User: Which surface does this small helical binder cover? The target is a bacterial monofunctional chorismate mutase.

Target: MTHFVAIFFSSLFMCSNVFAGSVSSVSLGSLSSALNERMQVMKAVAGYKALHHLPIEDLPREQVVLDHMLQNAQQAGLEPHSVEPFVHALMNASKTIQYRYRADWLSSPDSAVPVRDLTETRQQIQQLDTQLLTAISQRLMTGAFSQEDKEFLMSHLTAPHLSESDKNSLFASLSRIQRQH

Starting binder: MTEEERERLRELFYRVLKEAAESGDPARDLRLAREAERLAQTDPEASEIYYDVYYEIRRERRRR

Here is the predicted structure of the unmutated complex.
């Protein structure tokens, strides 16, 4: 009985290594997709603000977003303090994209400014944030982010107006995230 | 906000936004746009002046 349990455990370990590689690849893809789509949604957010005469920077709202993302990170199994720099990098990149769209519409007044409901847009962002944090937690189950992961993310973050500097800040802060023990 | 402060803000926003609209490199003017918007965080009137100028410049460029 003890020998069969030991042999069974070894077989599960080998299978876990194969499946862990597949989970790591899927979670990295889910991470890049959610992050890229979140940046693309910033066009709709900027459009709403321009139509309603609202400032792009909204520090009280940004604090609410930060608090919710840290709570969601903890629920996904991430250590919240390690996630905070990433949330700041995410919000900074998001604001920069929004400023660039507003500048585009200033320079080219015939350009269509998107008209989308903010409630629907915020619900989409909440779903993407959940996917993003879950994918980070799942990826970290198989080790720290690698240089290969950086190259994958940099090549798959294609949202307009997302700069190389913003991408670098996002990856640097992402690399500091830790799972909660 | 006084009428003098309002006119000063309008002139500042017009100068910054006009240059941004004409430069073709809006990234250069992002720092100034962010500073202008920091006033809007504490004063809704500053945000309305900003957008009054923003849409005036858009209308000027559409007529060209």
């Amino acid at each position: 009985m003890t020998h069969f349990v030991a042999i069974f455990f070894s077989s599960l370990f080998m299978c876990s290594n194969v499946f862990a590689g597949s989970v790591s690849s899927v979670s990295l893809g889910s991470l890049s997709s959610a992050l890229n789509e979140r940046m693309q949604v910033m066009k709709a957010v900027a459009g709403y603000k321009a139509l309603h005469h609202l400032p792009i920077e909204d520090l009280p709202r940004e604090q609410v977003v930060l608090d919710h993302m840290l709570q969601n990170a903890q629920q996904a199994g991430l250590e919240p303090h390690s996630v905070e720099p990433f949330v700041h990098a995410l919000m900074n990149a998001s604001k920069t994209i929004q400023y660039r769209y507003r500048a585009d519409w200033l320079s080219s007044p015939d350009s269509a400014v998107p008209v989308r409901d903010l409630t629907e847009t915020r619900q989409q962002i909440q779903q993407l944030d959940t996917q993003l944090l879950t994918a980070i937690s799942q990826r970290l189950m198989t080790g720290a982010f690698s240089q290969e992961d950086k190259e994958f993310l940099m090549s798959h973050l294609t949202a307009p107006h997302l700069s190389e500097s913003d991408k670098n800040s996002l990856f640097a802060s992402l690399s500091r995230i830790q799972r909660q023990h | 906000m006084t009428e003098e402060e309002r006119e000063r803000l309008r002139e500042l926003f017009y100068r910054v936004l006009k240059e941004a609209a004409e430069s073709g490199d809006p990234a250069r003017d992002l720092r100034l746009a962010r500073e202008a918007e920091r006033l809007a965080q504490t004063d809704p009137e500053a945000s309305e002046i900003y957008y009054d100028v923003y849409y005036e410049i858009r209308r000027e460029r559409r007529r060209r």

Expert: It covers two stretches of the target, roughly K49 to P60 and K95 to V113, each part helix and part loop. All structures and binding effects here come from computer prediction, with none measured in a lab.

User: The first step is E37F. In helix 2, binder E37 lies against the target's P55, I56 and Y99, hydrogen-bonds to Y99 and the I56 backbone, and salt-bridges R102. Does the mutation favour binding or disfavour it?

Expert: It strongly disfavours predicted binding, and no reliable bound arrangement emerges. A phenyl ring cannot make those polar bonds and is probably too bulky here.

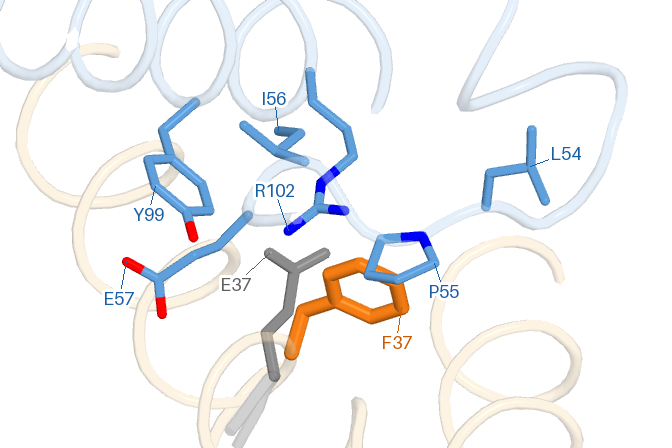
E37F overlaid on the earlier pose, with the old side chain gray, the new one orange, and target residues including I56, Y99 and R102 blue. In every panel, a dashed line is a polar contact in that particular model; the text goes by what most predictions agree on, which may be fewer bonds.

User: Next come A21M, Y55F and R62Y. Binder A21 contacts the target's L106 and S107, Y55 bonds to the target's A50 backbone, and R62 engages the target's P109 and D110. Should I prioritize this variant?

Expert: No, predicted binding falls sharply, with no dependable placement. Losing a hydroxyl, losing a salt bridge and crowding a small site could each contribute.

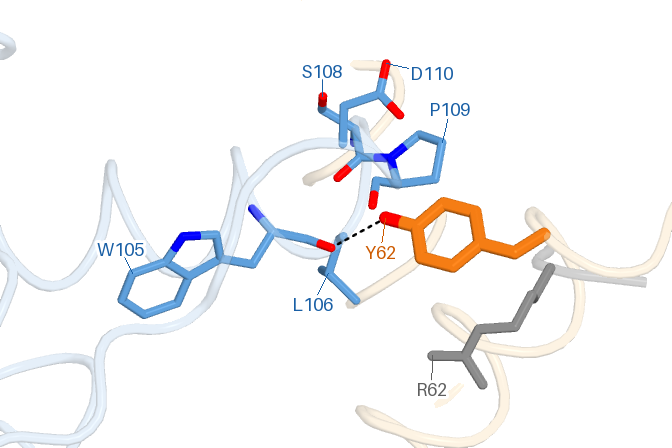
R62Y beside target residues L106, P109 and D110.

User: Take Q41V, Y50L and R61Q. On the target, the old residues respectively meet P55 and E57, R102, and S107 and P109, each with hydrogen bonding. Would the grip loosen or tighten?

Expert: It is expected to loosen greatly, and the docking becomes uncertain. Valine and leucine side chains cannot hydrogen-bond, and glutamine has less reach than arginine, but their effects cannot be separated.

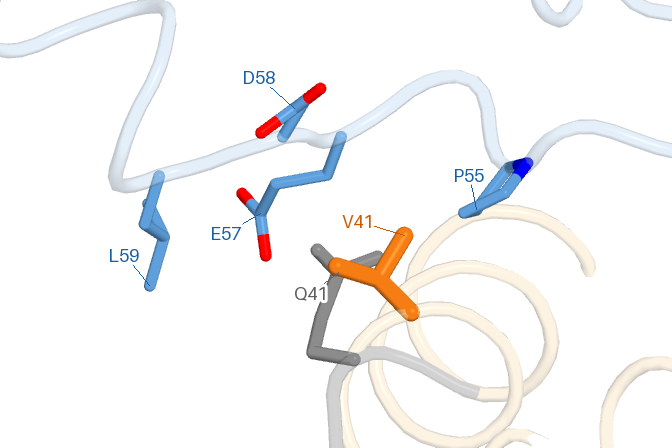
Q41V overlaid on the earlier pose, near target P55 and E57.

User: Would E37I, R38Q and Y54R be preferred over the running best? Besides changing binder E37, they replace R38, which salt-bridges the target's E57, and Y54, which rests on the target's R102 and L106 and bonds to their backbones.

Expert: No, the running best is predicted to bind far better, and the variant finds no convincing fit. Position 37 again loses its polar group, although either other mutation could hurt too.

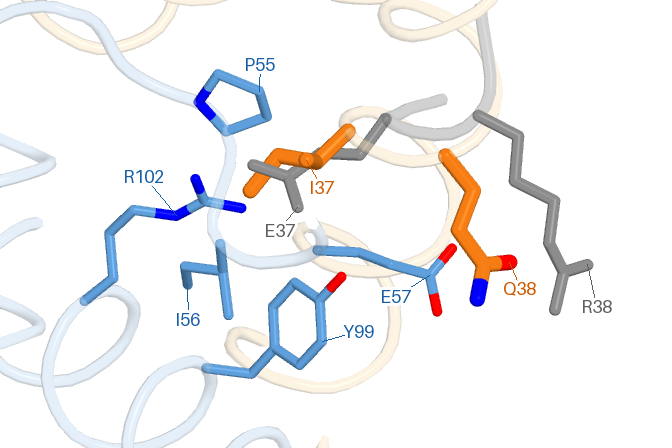
E37I and R38Q overlaid on the earlier pose, near target I56, E57 and Y99.

User: Binder R34 hydrogen-bonds to the target's T96 and leans on Y99. Does R34V do anything to binding at all?

Expert: Not really, it is predicted to be about neutral, so the starting design stays. Valine still touches the target's Y99, suggesting that the T96 bond is dispensable.

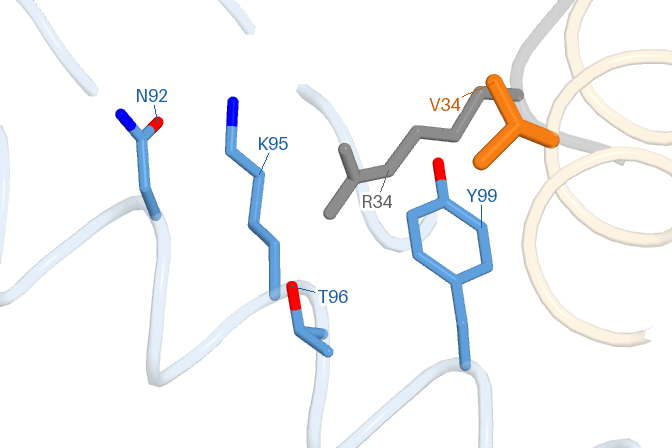
R34V beside target T96 and Y99.

User: E37D shortens the binder glutamate that reaches the target's P55, I56, Y99 and R102. Would binding be better or worse?

Expert: Far better, by prediction, and this becomes the running best. Aspartate gives up the R102 salt bridge but hydrogen-bonds to the target's backbone at both I56 and E57, as well as to Y99. Binder A33 now meets that tyrosine too. The shorter acid probably suits the loop's backbone amides and lets the helix settle closer.

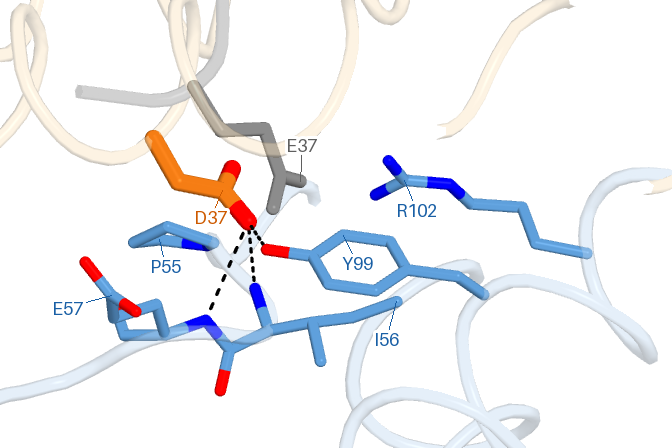
E37D among target P55, I56, E57, Y99 and R102.

User: Now add P26F, D29F and T42K. Binder P26 touches the target's R100, D29 grazes the target's A103, and T42 has no lasting contact. Is binding favoured or disfavoured?

Expert: Favoured in the prediction, so all three are carried forward. F26 covers the target's Y99, R100 and A103, while F29 covers R102, A103 and L106. Binder K42 makes no stable contact. The rings plausibly bury nonpolar surface along the target helix, though this step isolates no single mutation.

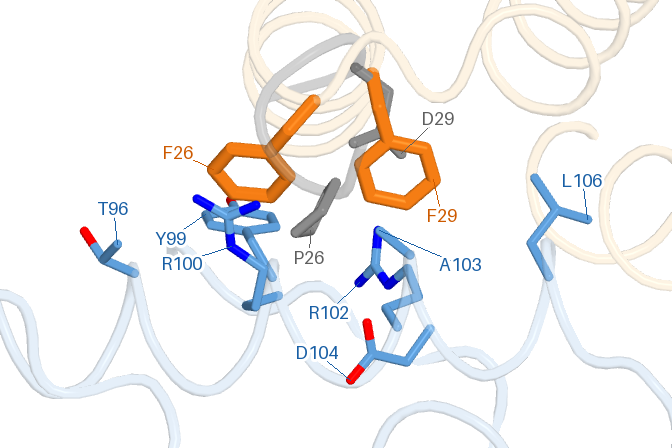
P26F and D29F near target Y99, R100, R102, A103 and L106.

User: Should I prioritize E11Q, L30Y and Q41A? Binder E11 has no regular partner, L30 sits against the target's Y99, and Q41 now only skims the target's E57 to P60.

Expert: No, predicted binding falls. Y30 keeps the contact with the target's Y99, while Q11 and A41 hold nothing steadily. Binder S47 and E48 lose the target's H53, hinting at a shifted fit whose cause is unclear.

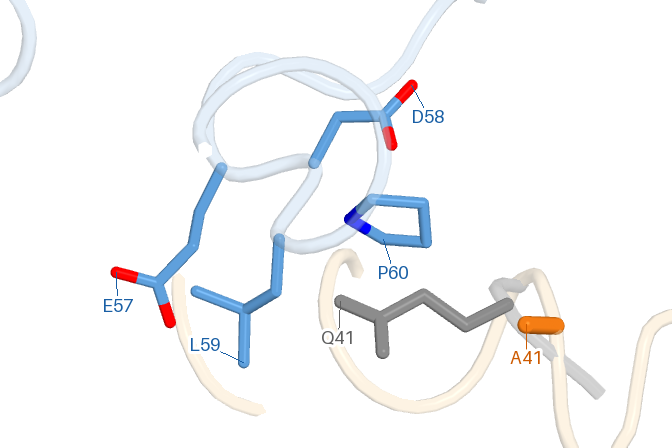
Q41A near target E57, D58, L59 and P60.

User: Y55L replaces the binder tyrosine that hydrogen-bonds to the target's A50 backbone. What happens to the grip?

Expert: The modelled grip loosens greatly. Leucine only brushes the target's H53, and binder Y51 loses contact with the target's A50. The tyrosine's reach and hydroxyl probably anchor this edge, consistent with the earlier drop in the variant containing Y55F.

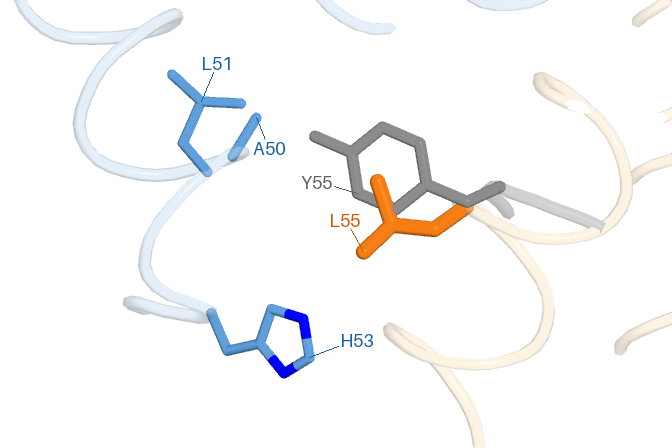
Y55L beside target A50, L51 and H53.

User: Binder A20, in helix 1, has no persistent target contact. Would A20Y be preferred over the running best?

Expert: No, neither is predicted to bind noticeably better, so it is not kept. The tyrosine reaches the target's A103 and L106, but binder A21 loses L106. One contact may simply replace another.

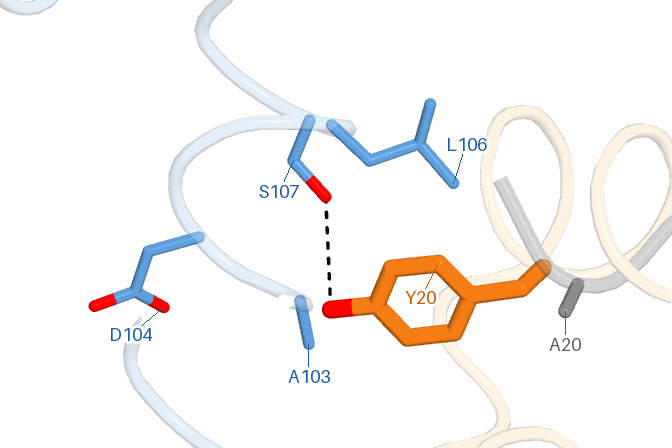
A20Y near target A103, L106 and S107.

User: In the running best, binder R34 salt-bridges the target's E57, leans on Y99 and sits near the like-charged K95. Does R34P affect binding?

Expert: Yes, it weakens predicted binding severely. Proline still touches the target's Y99 but forms no salt bridge, and binder F26 loses that tyrosine. Since valine is tolerated here in the starting design, distortion of helix 2 is a likelier cause than the missing charge.

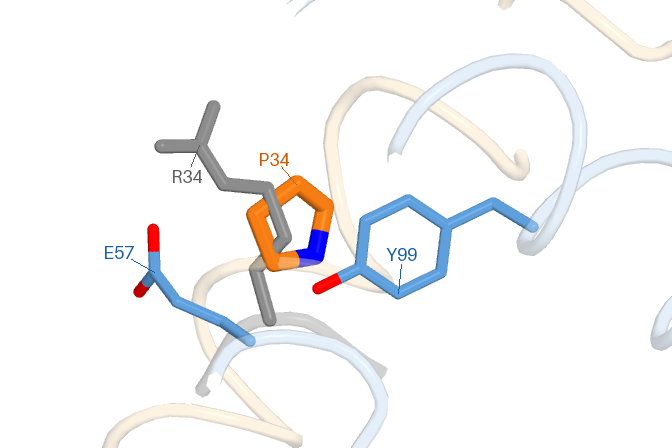
R34P beside target E57 and Y99.

User: Combine A20Y, A33S and R61Q. Binder A20 has no steady partner, A33 contacts the target's Y99, and R61 bonds to the target's L106 backbone. Better or worse?

Expert: Neither, binding is expected to be similar, and the running best stays. On the target, Y20 meets A103, S33 keeps Y99, and Q61 rests against P109. The arginine's backbone bond appears expendable, at least in this combination.

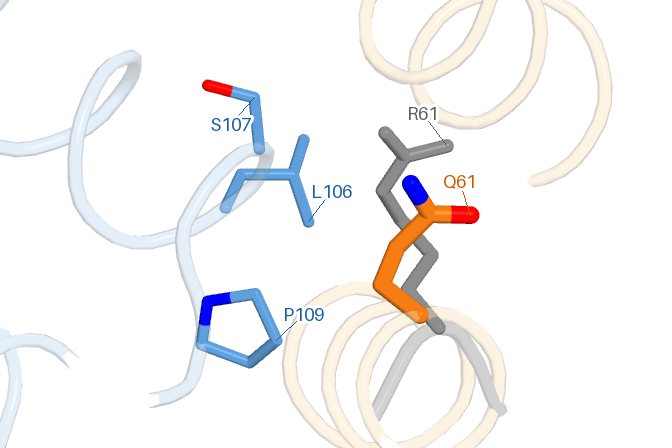
R61Q near target L106, S107 and P109.

User: L17F, A21V and I57V change binder residues around the target's L106, which L17 touches faintly and the others directly. Do they favour binding or disfavour it?

Expert: They heavily disfavour computed binding. All three new side chains contact that leucine, but binder F29 loses the target's R102 and L106, and F26 loses A103. Reshaping this cluster may displace the rings, with no one mutation clearly responsible.

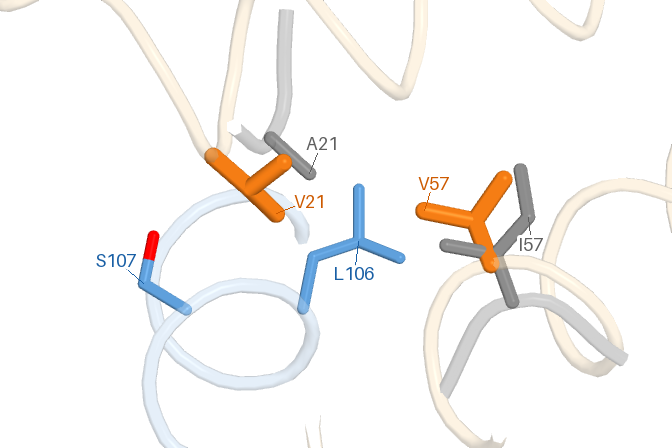
A21V and I57V beside target L106 and S107.

User: Binder F26 spans the target's Y99, R100 and A103. Should I prioritize F26N?

Expert: No, predicted binding drops. Asparagine makes only glancing contact with the target's A103, and binder R34 loses its salt bridge to the target's E57. A small polar side chain seems unable to replace the ring's broad coverage.

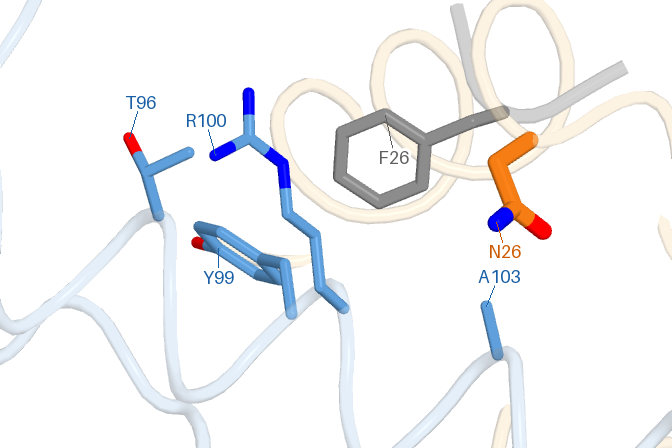
F26N near target Y99, R100 and A103.

User: Consider L17I, R58W and R61S. Binder L17 grazes the target's L106, and R61 bonds to that residue's backbone. Binder R58 lies along the target's P109 and bonds to the backbone of W105, P109 and S111. Looser grip or tighter?

Expert: Much looser, in the prediction. W58 contacts the target's L51, W105 and V113, while I17 and S61 make only slight contact. Binder S47 and E48 also release the target's H53. Tryptophan probably cannot replace arginine's bonds to backbone carbonyls, though the other mutations may share responsibility.

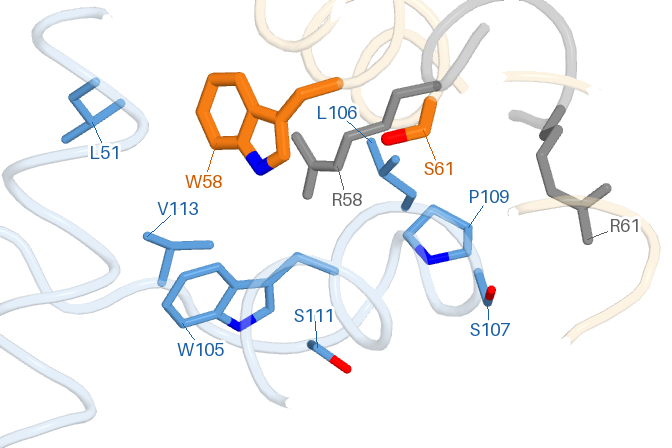
R58W and R61S near target L51, W105, L106, P109 and V113.

User: Binder D37 hydrogen-bonds to the target's Y99 and the backbone of I56 and E57. Would D37A be preferred over the running best?

Expert: No, the running best is predicted to bind better. Alanine touches only the target's E57, and those hydrogen bonds vanish. Shortness alone is apparently insufficient, so the carboxylate likely matters.

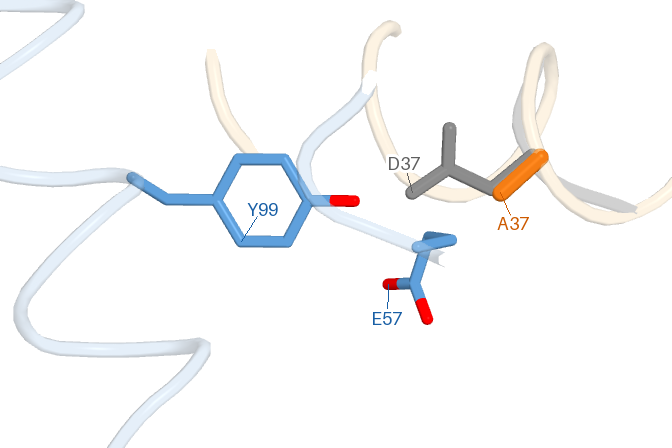
D37A near target E57 and Y99, with the old binder overlaid on the new pose.

User: F26V also replaces the binder ring lying across the target's Y99, R100 and A103. Does it do anything to binding?

Expert: Yes, it greatly weakens predicted binding. Valine scarcely reaches the target's R100, and binder R34 again loses the target's E57. Together with F26N, this suggests that broad coverage matters more than hydrophobicity alone. The contacts don't explain why valine costs more.

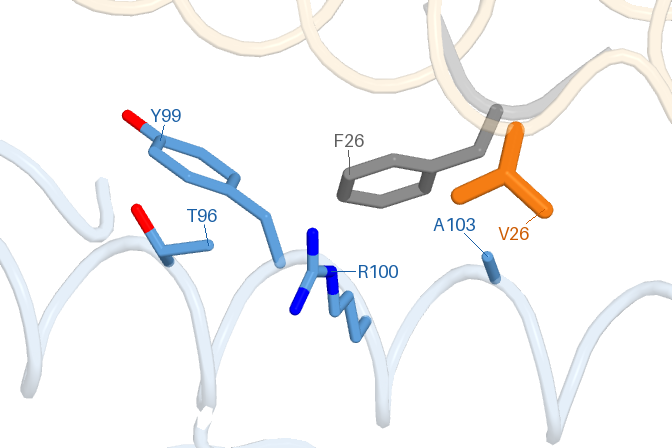
F26V near target Y99, R100 and A103.

User: Which design comes out best overall?

Expert: The one carrying P26F, D29F, E37D and T42K, which has a confidently modelled interface and is predicted to bind far better than the start.

Final binder: MTEEERERLRELFYRVLKEAAESGDFARFLRLAREADRLAQKDPEASEIYYDVYYEIRRERRRR

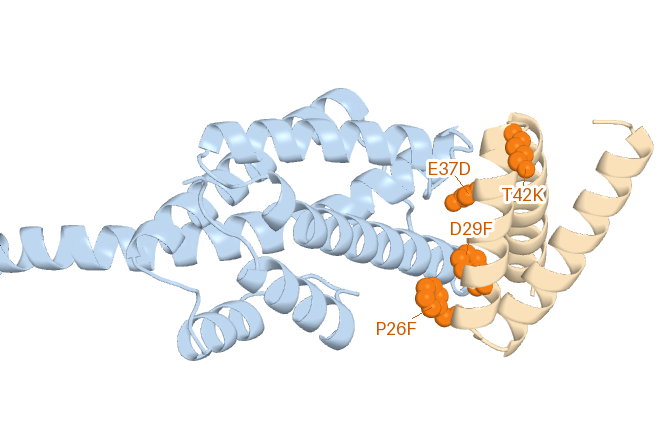
The final complex, with the target pale blue, the binder pale orange and side chains that differ from the start as orange spheres.

User: So what does this target want from a binder?

Expert: The predictions favour a short acid at binder position 37, bonding to the target's Y99 and I56–E57 backbone. They favour an aromatic ring at 26 across the target's Y99, R100 and A103, and a tyrosine at 55 reaching the target's A50 backbone. Single mutations support all three.

With less direct evidence, they favour phenylalanine at binder position 29 and tyrosines at 51 and 54 around the target's R102. They also favour arginine at 58 for the target's backbone carbonyls, and keeping the binder's L17, A21 and I57 around the target's L106. Binder positions 20, 33, 34 and 61 tolerate some change.

In the binder, the predictions argue against nonpolar residues at 37, small ones at 26, leucine at 55 and proline at 34.